Mutations in a minibinder directed at a Microbacteriaceae ester cyclase

A tryptophan was the only aromatic residue at the binding site on the target, an ester cyclase from Microbacteriaceae. The site spanned strands, a helix and neighbouring loops.

Target sequence: MGHEQVVLDFMDDVLNNHNPANAGKYLTEGMAWHGGTVGTVAGRDNVAGLMGAVVGAIPDLHAELQDMAVQDDKVVVRLVVTGTLQGDLLGVTGTGQAVRWDAIDYYRLEDGLIAEEWAGEDFTAFLNTSGAYRAPWIQ

Starting 64-residue binder: SREEREIEELYEEVIEALEDEGLEPTEDDREEVLRIVRNAVENGSAQELIVVQVALNRLRAKRQ

A model of the two together, with the target as the first chain:
Amino acid sequence: MGHEQVVLDFMDDVLNNHNPANAGKYLTEGMAWHGGTVGTVAGRDNVAGLMGAVVGAIPDLHAELQDMAVQDDKVVVRLVVTGTLQGDLLGVTGTGQAVRWDAIDYYRLEDGLIAEEWAGEDFTAFLNTSGAYRAPWIQ
Amino acid sequence: SREEREIEELYEEVIEALEDEGLEPTEDDREEVLRIVRNAVENGSAQELIVVQVALNRLRAKRQ
Repeated sequence: MGHEQVVLDFMDDVLNNHNPANAGKYLTEGMAWHGGTVGTVAGRDNVAGLMGAVVGAIPDLHAELQDMAVQDDKVVVRLVVTGTLQGDLLGVTGTGQAVRWDAIDYYRLEDGLIAEEWAGEDFTAFLNTSGAYRAPWIQ
Repeated sequence: SREEREIEELYEEVIEALEDEGLEPTEDDREEVLRIVRNAVENGSAQELIVVQVALNRLRAKRQ
């Protein structure tokens, strides 16, 4: 019960209400964020910095919860993320283009804080909707 | 070393990005950038562009 509320509070406060300065309150000191091909960002301050970079580049970012699963200290959320890319992010220059991608984010909680995240972000969709790259299978 | 070369290259890239934004780095800024980059290389595995974005965000936030 408390585990899922920590993740929901983090998403609501930091992402959907655009308060990235609050990110560190939800994270363990040793927080690890695993972003697949973008690699691992380690440490509470660096992960908070990453959240700030994302929210700063997409000031109207909205992560819409589609589904959620909880088991012990693990929380998994399935999201649709939308917004307007105004700043630079992931090598893409923001010019006001609409962006949309799907995410499945897998969280591990420790002592009431987020200790680890495996971020399954469909960055190909981010790249495509931003106009930066269209993968061969996208029509 | 290979790691030290990577740290130096990332450090310079962050500094250039700050300067390109018109944010003149102080000596304290340079020390903080070095700490961020060193930690990222030694303790993480994020792509260089991610490390740069994290560092820039942390330095921008500090100026608030």

All structures and changes in binding were computed, and none was checked by measurement. Initially, binder loop residues 45 to 47 hydrogen-bonded to the backbone of target Thr37, Val38 and Thr40, while binder helix 3 lay against the target's helix and its loop around Leu89. Each variant carried mutations in the binder and was compared with the reference, the best design up to that point.

1. Asn43Ala and Gln53Ile were made together. Asn43, in helix 2, had grazed target Ala42, while Gln53, in helix 3, had rested on target Leu89 and hydrogen-bonded to the backbone of Asp88 and Leu90. The pair was predicted to weaken affinity greatly and was dropped. No reliable complex could be modelled. Isoleucine cannot form side-chain hydrogen bonds, which may have mattered, but neither mutation was tested alone.

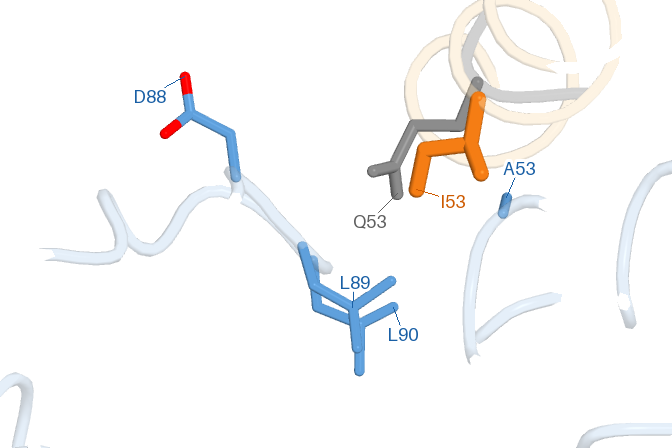
Gln53Ile is shown with the old side chain in gray, the new in orange, and target Ala53, Asp88, Leu89 and Leu90 in blue. Each close-up shows one of several predicted models, with close polar atoms joined by dashes; the text counts only contacts that most of the models share.

2. Gln47Asn was combined with Asn57Gly. Gln47 had hydrogen-bonded to the backbone of target Thr37 and Val38, and Asn57, in helix 3, had contacted target Gly49, Gly52 and Ala53. Engineered into the reference, the mutations tightened predicted binding, and both were kept. Asn47 bonded to the target Val38 backbone, while Gly57 only brushed the target helix. Backbone pairing with target Thr40 and the bond from binder Gln53 to target Asp88 were lost, but binder Ile50 reached target Val41. Binder Glu21 also came near target Asp88. A smaller residue 57 may have let the binder settle differently.

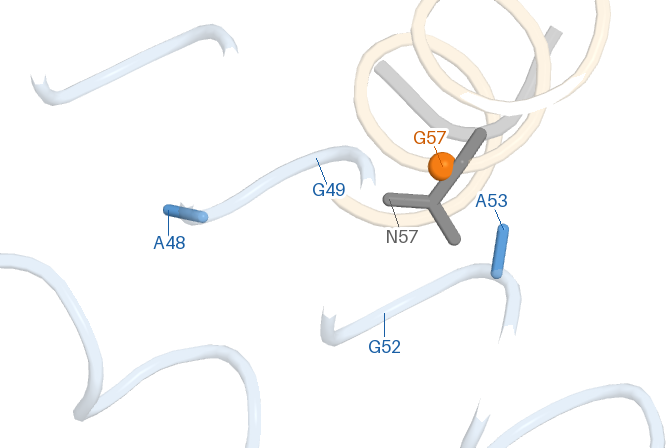
Asn57Gly is shown beside target Gly49, Gly52 and Ala53.

3. Asn47Asp and Arg58Lys came next. Asn47 had bonded to the target Val38 backbone, and Arg58, in helix 3, had lain against target Asp45 and hydrogen-bonded to Asn46. In modelled binding, this variant fell far below the reference and was discarded. Its placement was uncertain, so contacts offered no explanation. Aspartate lacks asparagine's side-chain hydrogen-bond donor and lysine lacks arginine's broad guanidinium group, and either loss could have contributed.

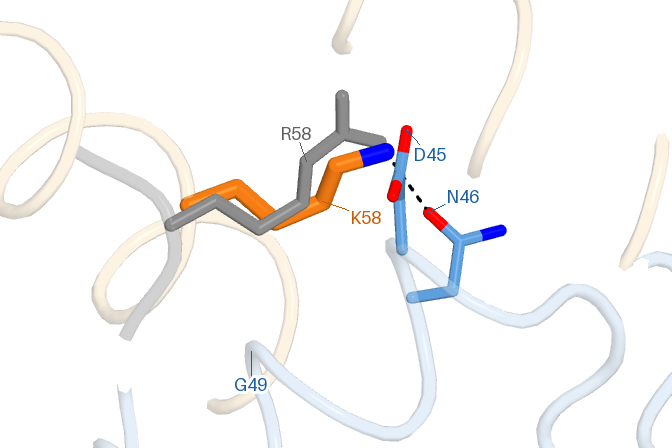
Arg58Lys is shown with target Asp45, Asn46 and Gly49.

4. Gln53Asp was paired with Gly57Ser. Gln53 had rested on target Leu89, and Gly57 had skimmed target Gly49 and Ala53. The pair was predicted to improve affinity, and this variant became the reference. Asp53 stayed against target Leu89 and hydrogen-bonded to the Leu90 backbone. Ser57 fitted against target Gly49 and Ala53, bonding to the backbone of both. Binder Ile50 gained target Trp33 and Leu90, and binder Asn47 switched its bond to target Thr37. Short polar side chains probably suited the exposed backbone, although the two contributions were not separated.

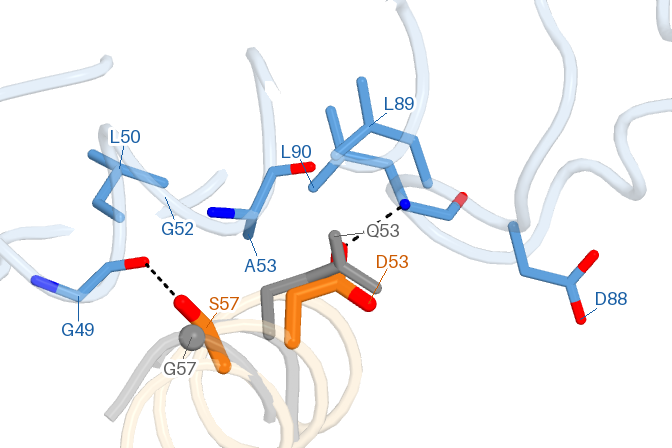
Gln53Asp and Gly57Ser are shown with target Gly49, Ala53, Leu89 and Leu90.

5. Ser57Asn restored the starting residue where serine had bonded to target Gly49 and Ala53. Introduced alone, it sharply loosened computed binding, and serine was retained. Asn57 contacted target Gly49, Gly52 and Ala53 but bonded to the Gly52 backbone instead, and the reference's salt bridge between binder Arg58 and target Asp45 disappeared. Glycines let a partner helix approach closely, and the larger amide probably disturbed that fit.

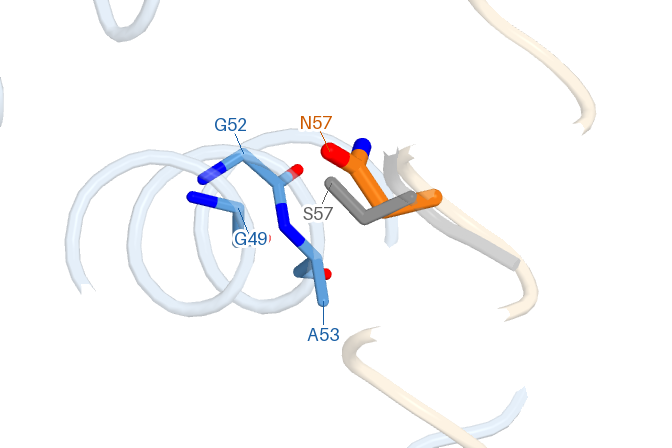
Ser57Asn is shown against target Gly49, Gly52 and Ala53.

6. Asn43Tyr and Ser57Asp replaced a marginal contact with target Ala42 and the serine bonded to target Gly49 and Ala53. The variant's predicted binding greatly underperformed the reference, which stood. Tyr43 lay against target Thr40 and Ala42. Asp57 contacted the target helix and bonded to its Ala53, but no longer to Gly49. A carboxylate pressed against backbone may have been costly, though an effect of the tyrosine could not be excluded.

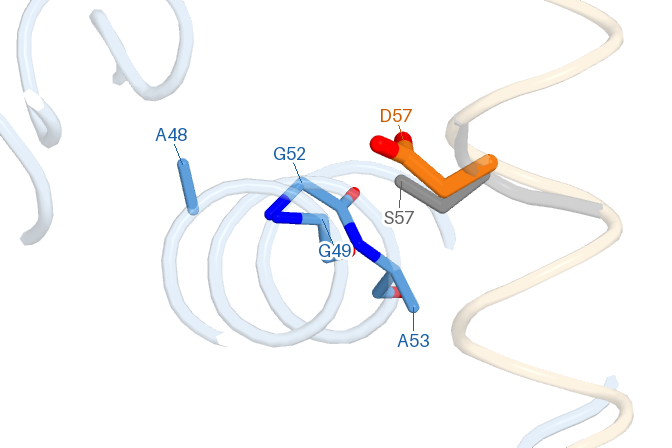
Ser57Asp is shown with target Gly49, Gly52 and Ala53.

7. Arg58Gln changed the residue that had formed a salt bridge with target Asp45 and a hydrogen bond with Asn46. It was predicted to weaken affinity substantially and was not kept. Gln58 still bonded to target Asn46 and now touched Gly49, but the salt bridge was gone. Hydrogen bonding alone apparently could not replace arginine's charge and reach.

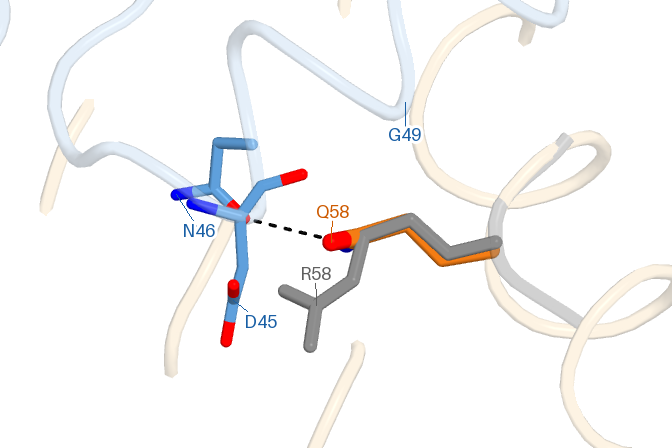
Arg58Gln is shown beside target Asp45, Asn46 and Gly49.

8. Ile36Lys accompanied Ile50Met. Ile36, in helix 2, had scarcely reached target Asn46, whereas Ile50, in helix 3, had nestled among target Trp33, Val38, Val41, Leu50 and Leu90. Built into the reference, the mutations greatly loosened predicted binding and were rejected. No dependable binding arrangement emerged. Flexible methionine may have fitted the hydrophobic patch poorly, or lysine may have disturbed the binder's own packing.

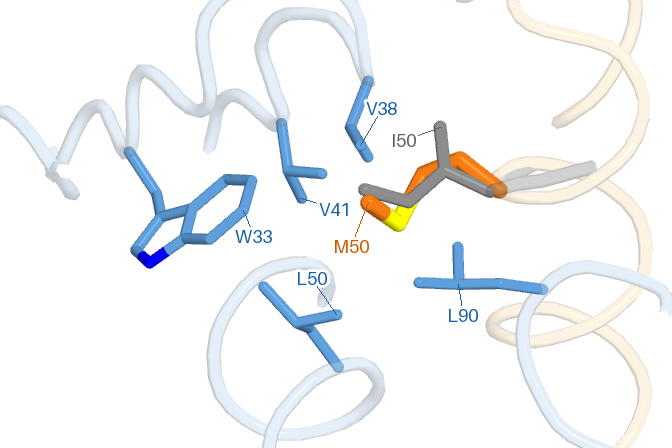
Ile50Met is shown among target Trp33, Val38, Val41, Leu50 and Leu90.

9. Ile36Ser and Asn39His altered helix 2, where both old residues had lightly touched target Asn46, and Asn39 also Ala42. This variant's computed binding trailed the reference by a wide margin, and it was set aside. Ser36 still grazed target Asn46 and His39 leaned on target Ala42, but binder Arg58 lost its salt bridge. The harm may therefore have been indirect, through altered packing between the binder's helices.

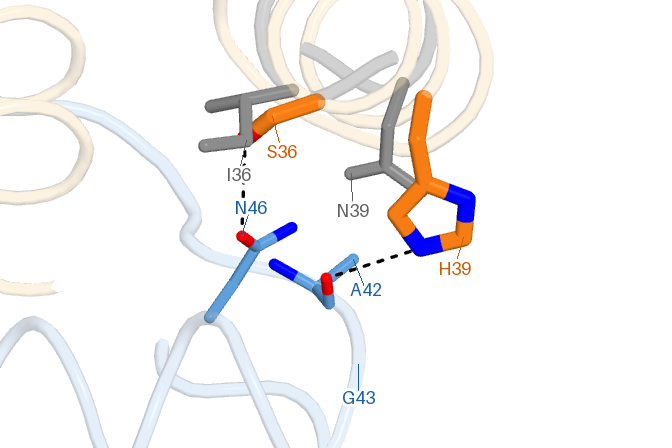
Asn39His and Ile36Ser are shown with target Ala42, Gly43 and Asn46.

10. Asn43Leu was made with Val54Leu. Asn43 had brushed target Ala42, and Val54, in helix 3, had sat against target Val41, Asn46 and Leu50. Predicted affinity was much weaker, and neither mutation was retained. Leu43 met target Thr40 and Ala42, while Leu54 traded target Val41 and Leu50 for Gly49. Binder Ile50 lost target Leu90, and the Arg58 salt bridge broke. Extra bulk at position 54 may have displaced helix 3.

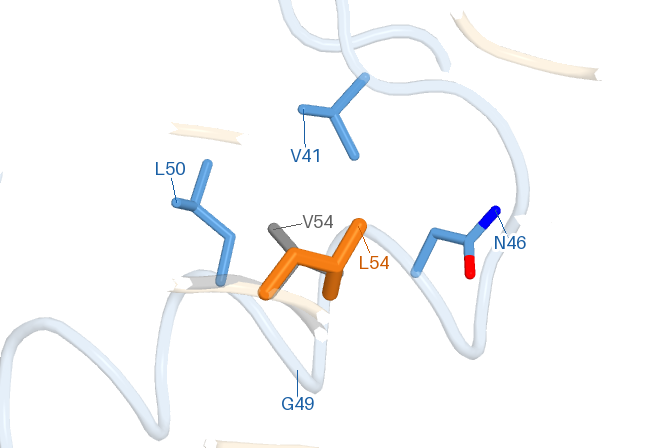
Val54Leu is shown with target Val41, Asn46, Gly49 and Leu50.

11. Asn39Leu and Val54Thr were then combined. Asn39 had skirted target Ala42 and Asn46, and Val54 had contacted target Val41, Asn46 and Leu50. Placed in the reference, they loosened modelled binding severely and were dropped. The binder could not be positioned with confidence. Threonine resembles valine in shape, so a hydroxyl beside hydrophobic residues was a plausible cause, though not an isolated one.

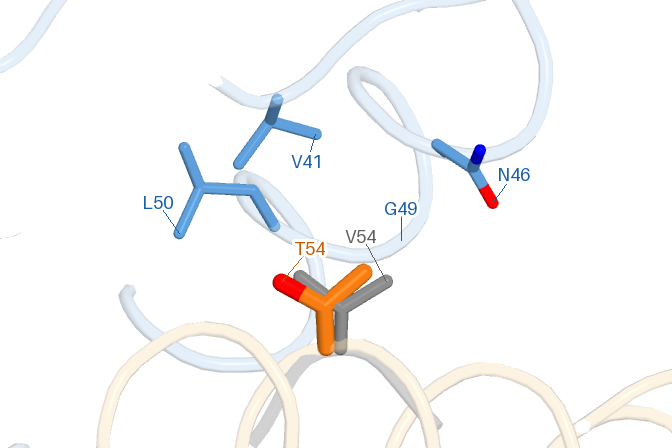
Val54Thr is shown beside target Val41, Asn46, Gly49 and Leu50.

12. Val54Arg and Ser57Gly replaced the valine against target Val41, Asn46 and Leu50 and the serine bonded to target Gly49 and Ala53. The variant was predicted to bind far less well than the reference, which remained. No trustworthy complex was obtained. Since Gly57 had been tolerated in variant 2, suspicion fell mainly on the large, charged arginine, although removing the serine hydroxyl may also have hurt.

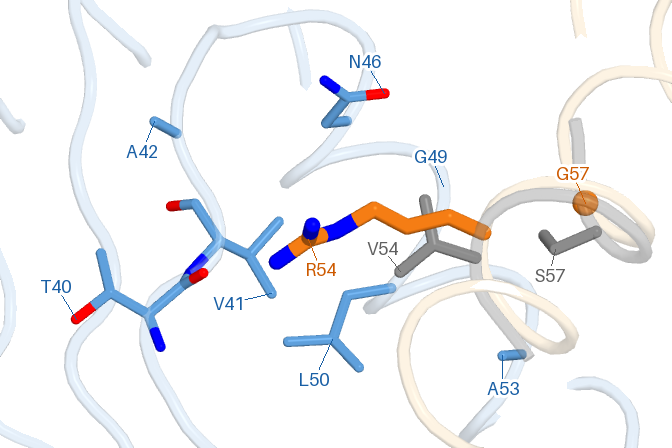
Ser57Gly and Val54Arg are shown laid onto the earlier design's pose, near target Val41, Asn46, Gly49, Leu50 and Ala53.

13. Ser45Gly was paired with Asp53Ser. Ser45 had hydrogen-bonded to the target Thr40 backbone, and Asp53 had engaged target Leu89 and Leu90. The pair weakened predicted affinity and was not carried forward. Gly45 only grazed target Gly39, and Ser53 hardly reached target Ala53. Binder Asn47 shifted its bond from target Thr37 to Val38, and binder Ile50 lost target Trp33 and Val41. Shortening both side chains probably removed polar anchors around the hydrophobic patch.

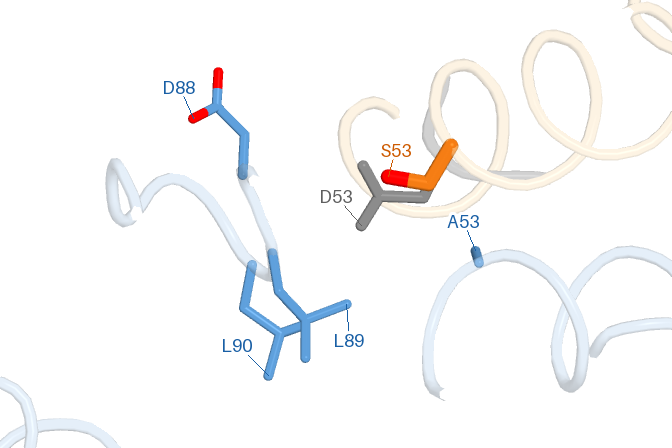
Asp53Ser is shown with target Ala53, Asp88, Leu89 and Leu90.

14. Ser45Lys and Asp53Asn changed the same residues, which had bonded to target Thr40 and Leu90, respectively. Engineered into the reference, they greatly loosened computed binding and were discarded. Asn53 preserved aspartate's contacts, whereas Lys45 lost the hydrogen bond and merely brushed target Gly39 and Thr40. Binder Asn47 again shifted to target Val38. This suggested a disturbed binder loop, although the lost charge at position 53 could also have counted.

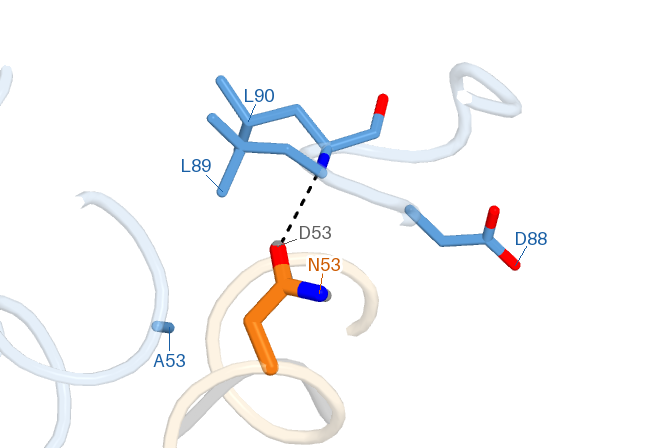
Asp53Asn is shown beside target Ala53, Asp88, Leu89 and Leu90.

15. Asn39Tyr and Leu49Phe introduced aromatic rings. Asn39 had lightly touched target Ala42 and Asn46, and Leu49, in helix 3, had covered target Leu90 and Gly91. The variant's predicted binding underperformed the reference, so it was dropped. Tyr39 rested on target Ala42, and Phe49 kept leucine's partners. The contacts did not explain the decline.

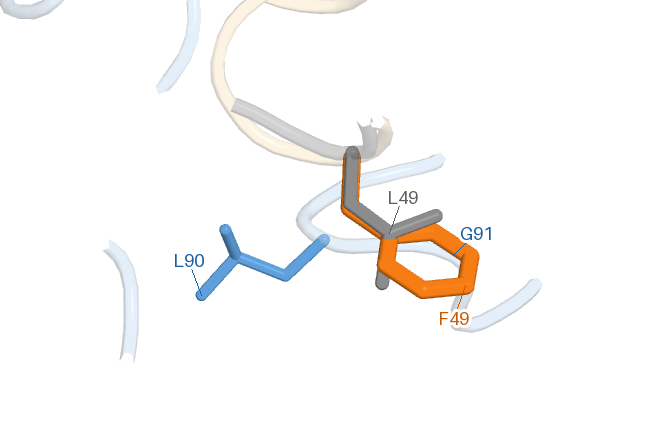
Leu49Phe is shown against target Leu90 and Gly91.

16. Glu21Lys reversed a charge in helix 1, where the glutamate had made no persistent contact with the target. It was predicted to improve affinity and was kept. Lys21 formed a salt bridge with target Asp88. Because glutamate had approached the same aspartate in variant 2, the gain probably came from replacing occasional repulsion with attraction.

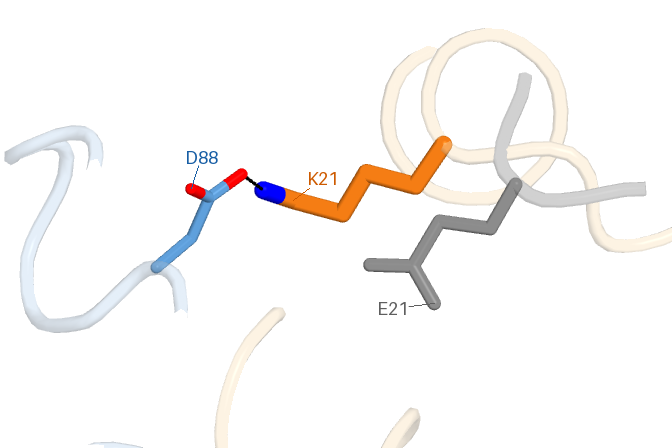
Glu21Lys is shown with target Asp88.

17. Ile50Ser replaced the side chain lying among target Trp33, Val38, Val41, Leu50 and Leu90. Introduced into the new reference, it loosened predicted binding, and isoleucine was retained. Ser50 hydrogen-bonded to the target Val38 backbone but gave up the hydrophobic contacts, and binder Ser45 no longer lay against target Gly39 and Thr40. The new bond apparently did not repay the lost burial of nonpolar surface.

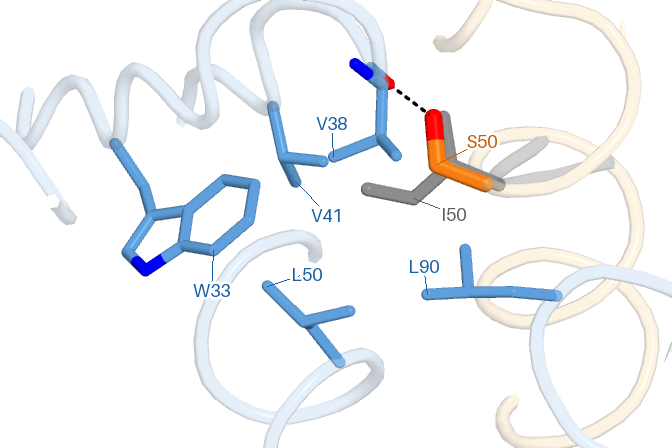
Ile50Ser is shown among target Trp33, Val38, Val41, Leu50 and Leu90.

The best design overall was variant 16, which differed from the start by Glu21Lys, Gln47Asn, Gln53Asp and Asn57Ser. Its predicted binding was far better than that of the starting binder, and its interface was modelled with confidence.

Final sequence: SREEREIEELYEEVIEALEDKGLEPTEDDREEVLRIVRNAVENGSANELIVVDVALSRLRAKRQ

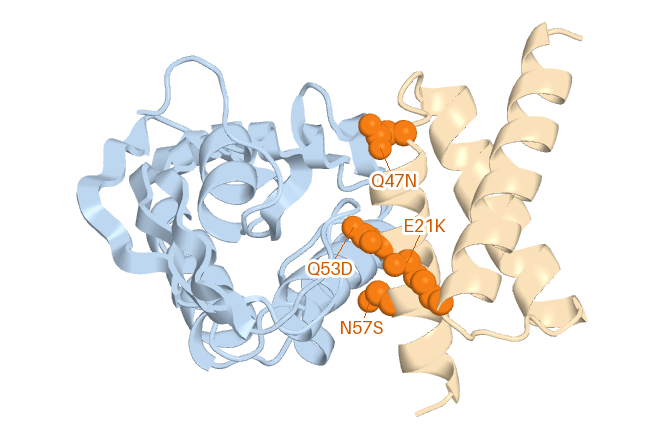
The final complex is shown with the target in pale blue, the binder in pale orange and side chains differing from the start as orange spheres.

The predictions favored a binder whose helix 3 presented aliphatic side chains: Ile50 in the patch around target Trp33, compact Val54 against target Val41 and Leu50, and Leu49 over target Leu90. Around these, they favored short polar residues able to bond to target backbone, with Ser45 and Asn47 at target Thr40 and Thr37, Asp53 at target Leu90, and Ser57 at target Gly49 and Ala53. Positive side chains were preferred opposite the target's aspartates, Arg58 at Asp45 and Lys21 at Asp88.

Single mutations supported the choices at binder positions 21, 50, 57 and 58, and argued against an acid at 21, a small polar residue at 50, a larger amide at 57 and a neutral replacement at 58. Paired mutations argued, less directly, against added bulk or polarity at 54 and against replacing Ser45 or Asp53. Larger residues at 39 and 43 added contact with the target, but appeared only in variants predicted to bind less well.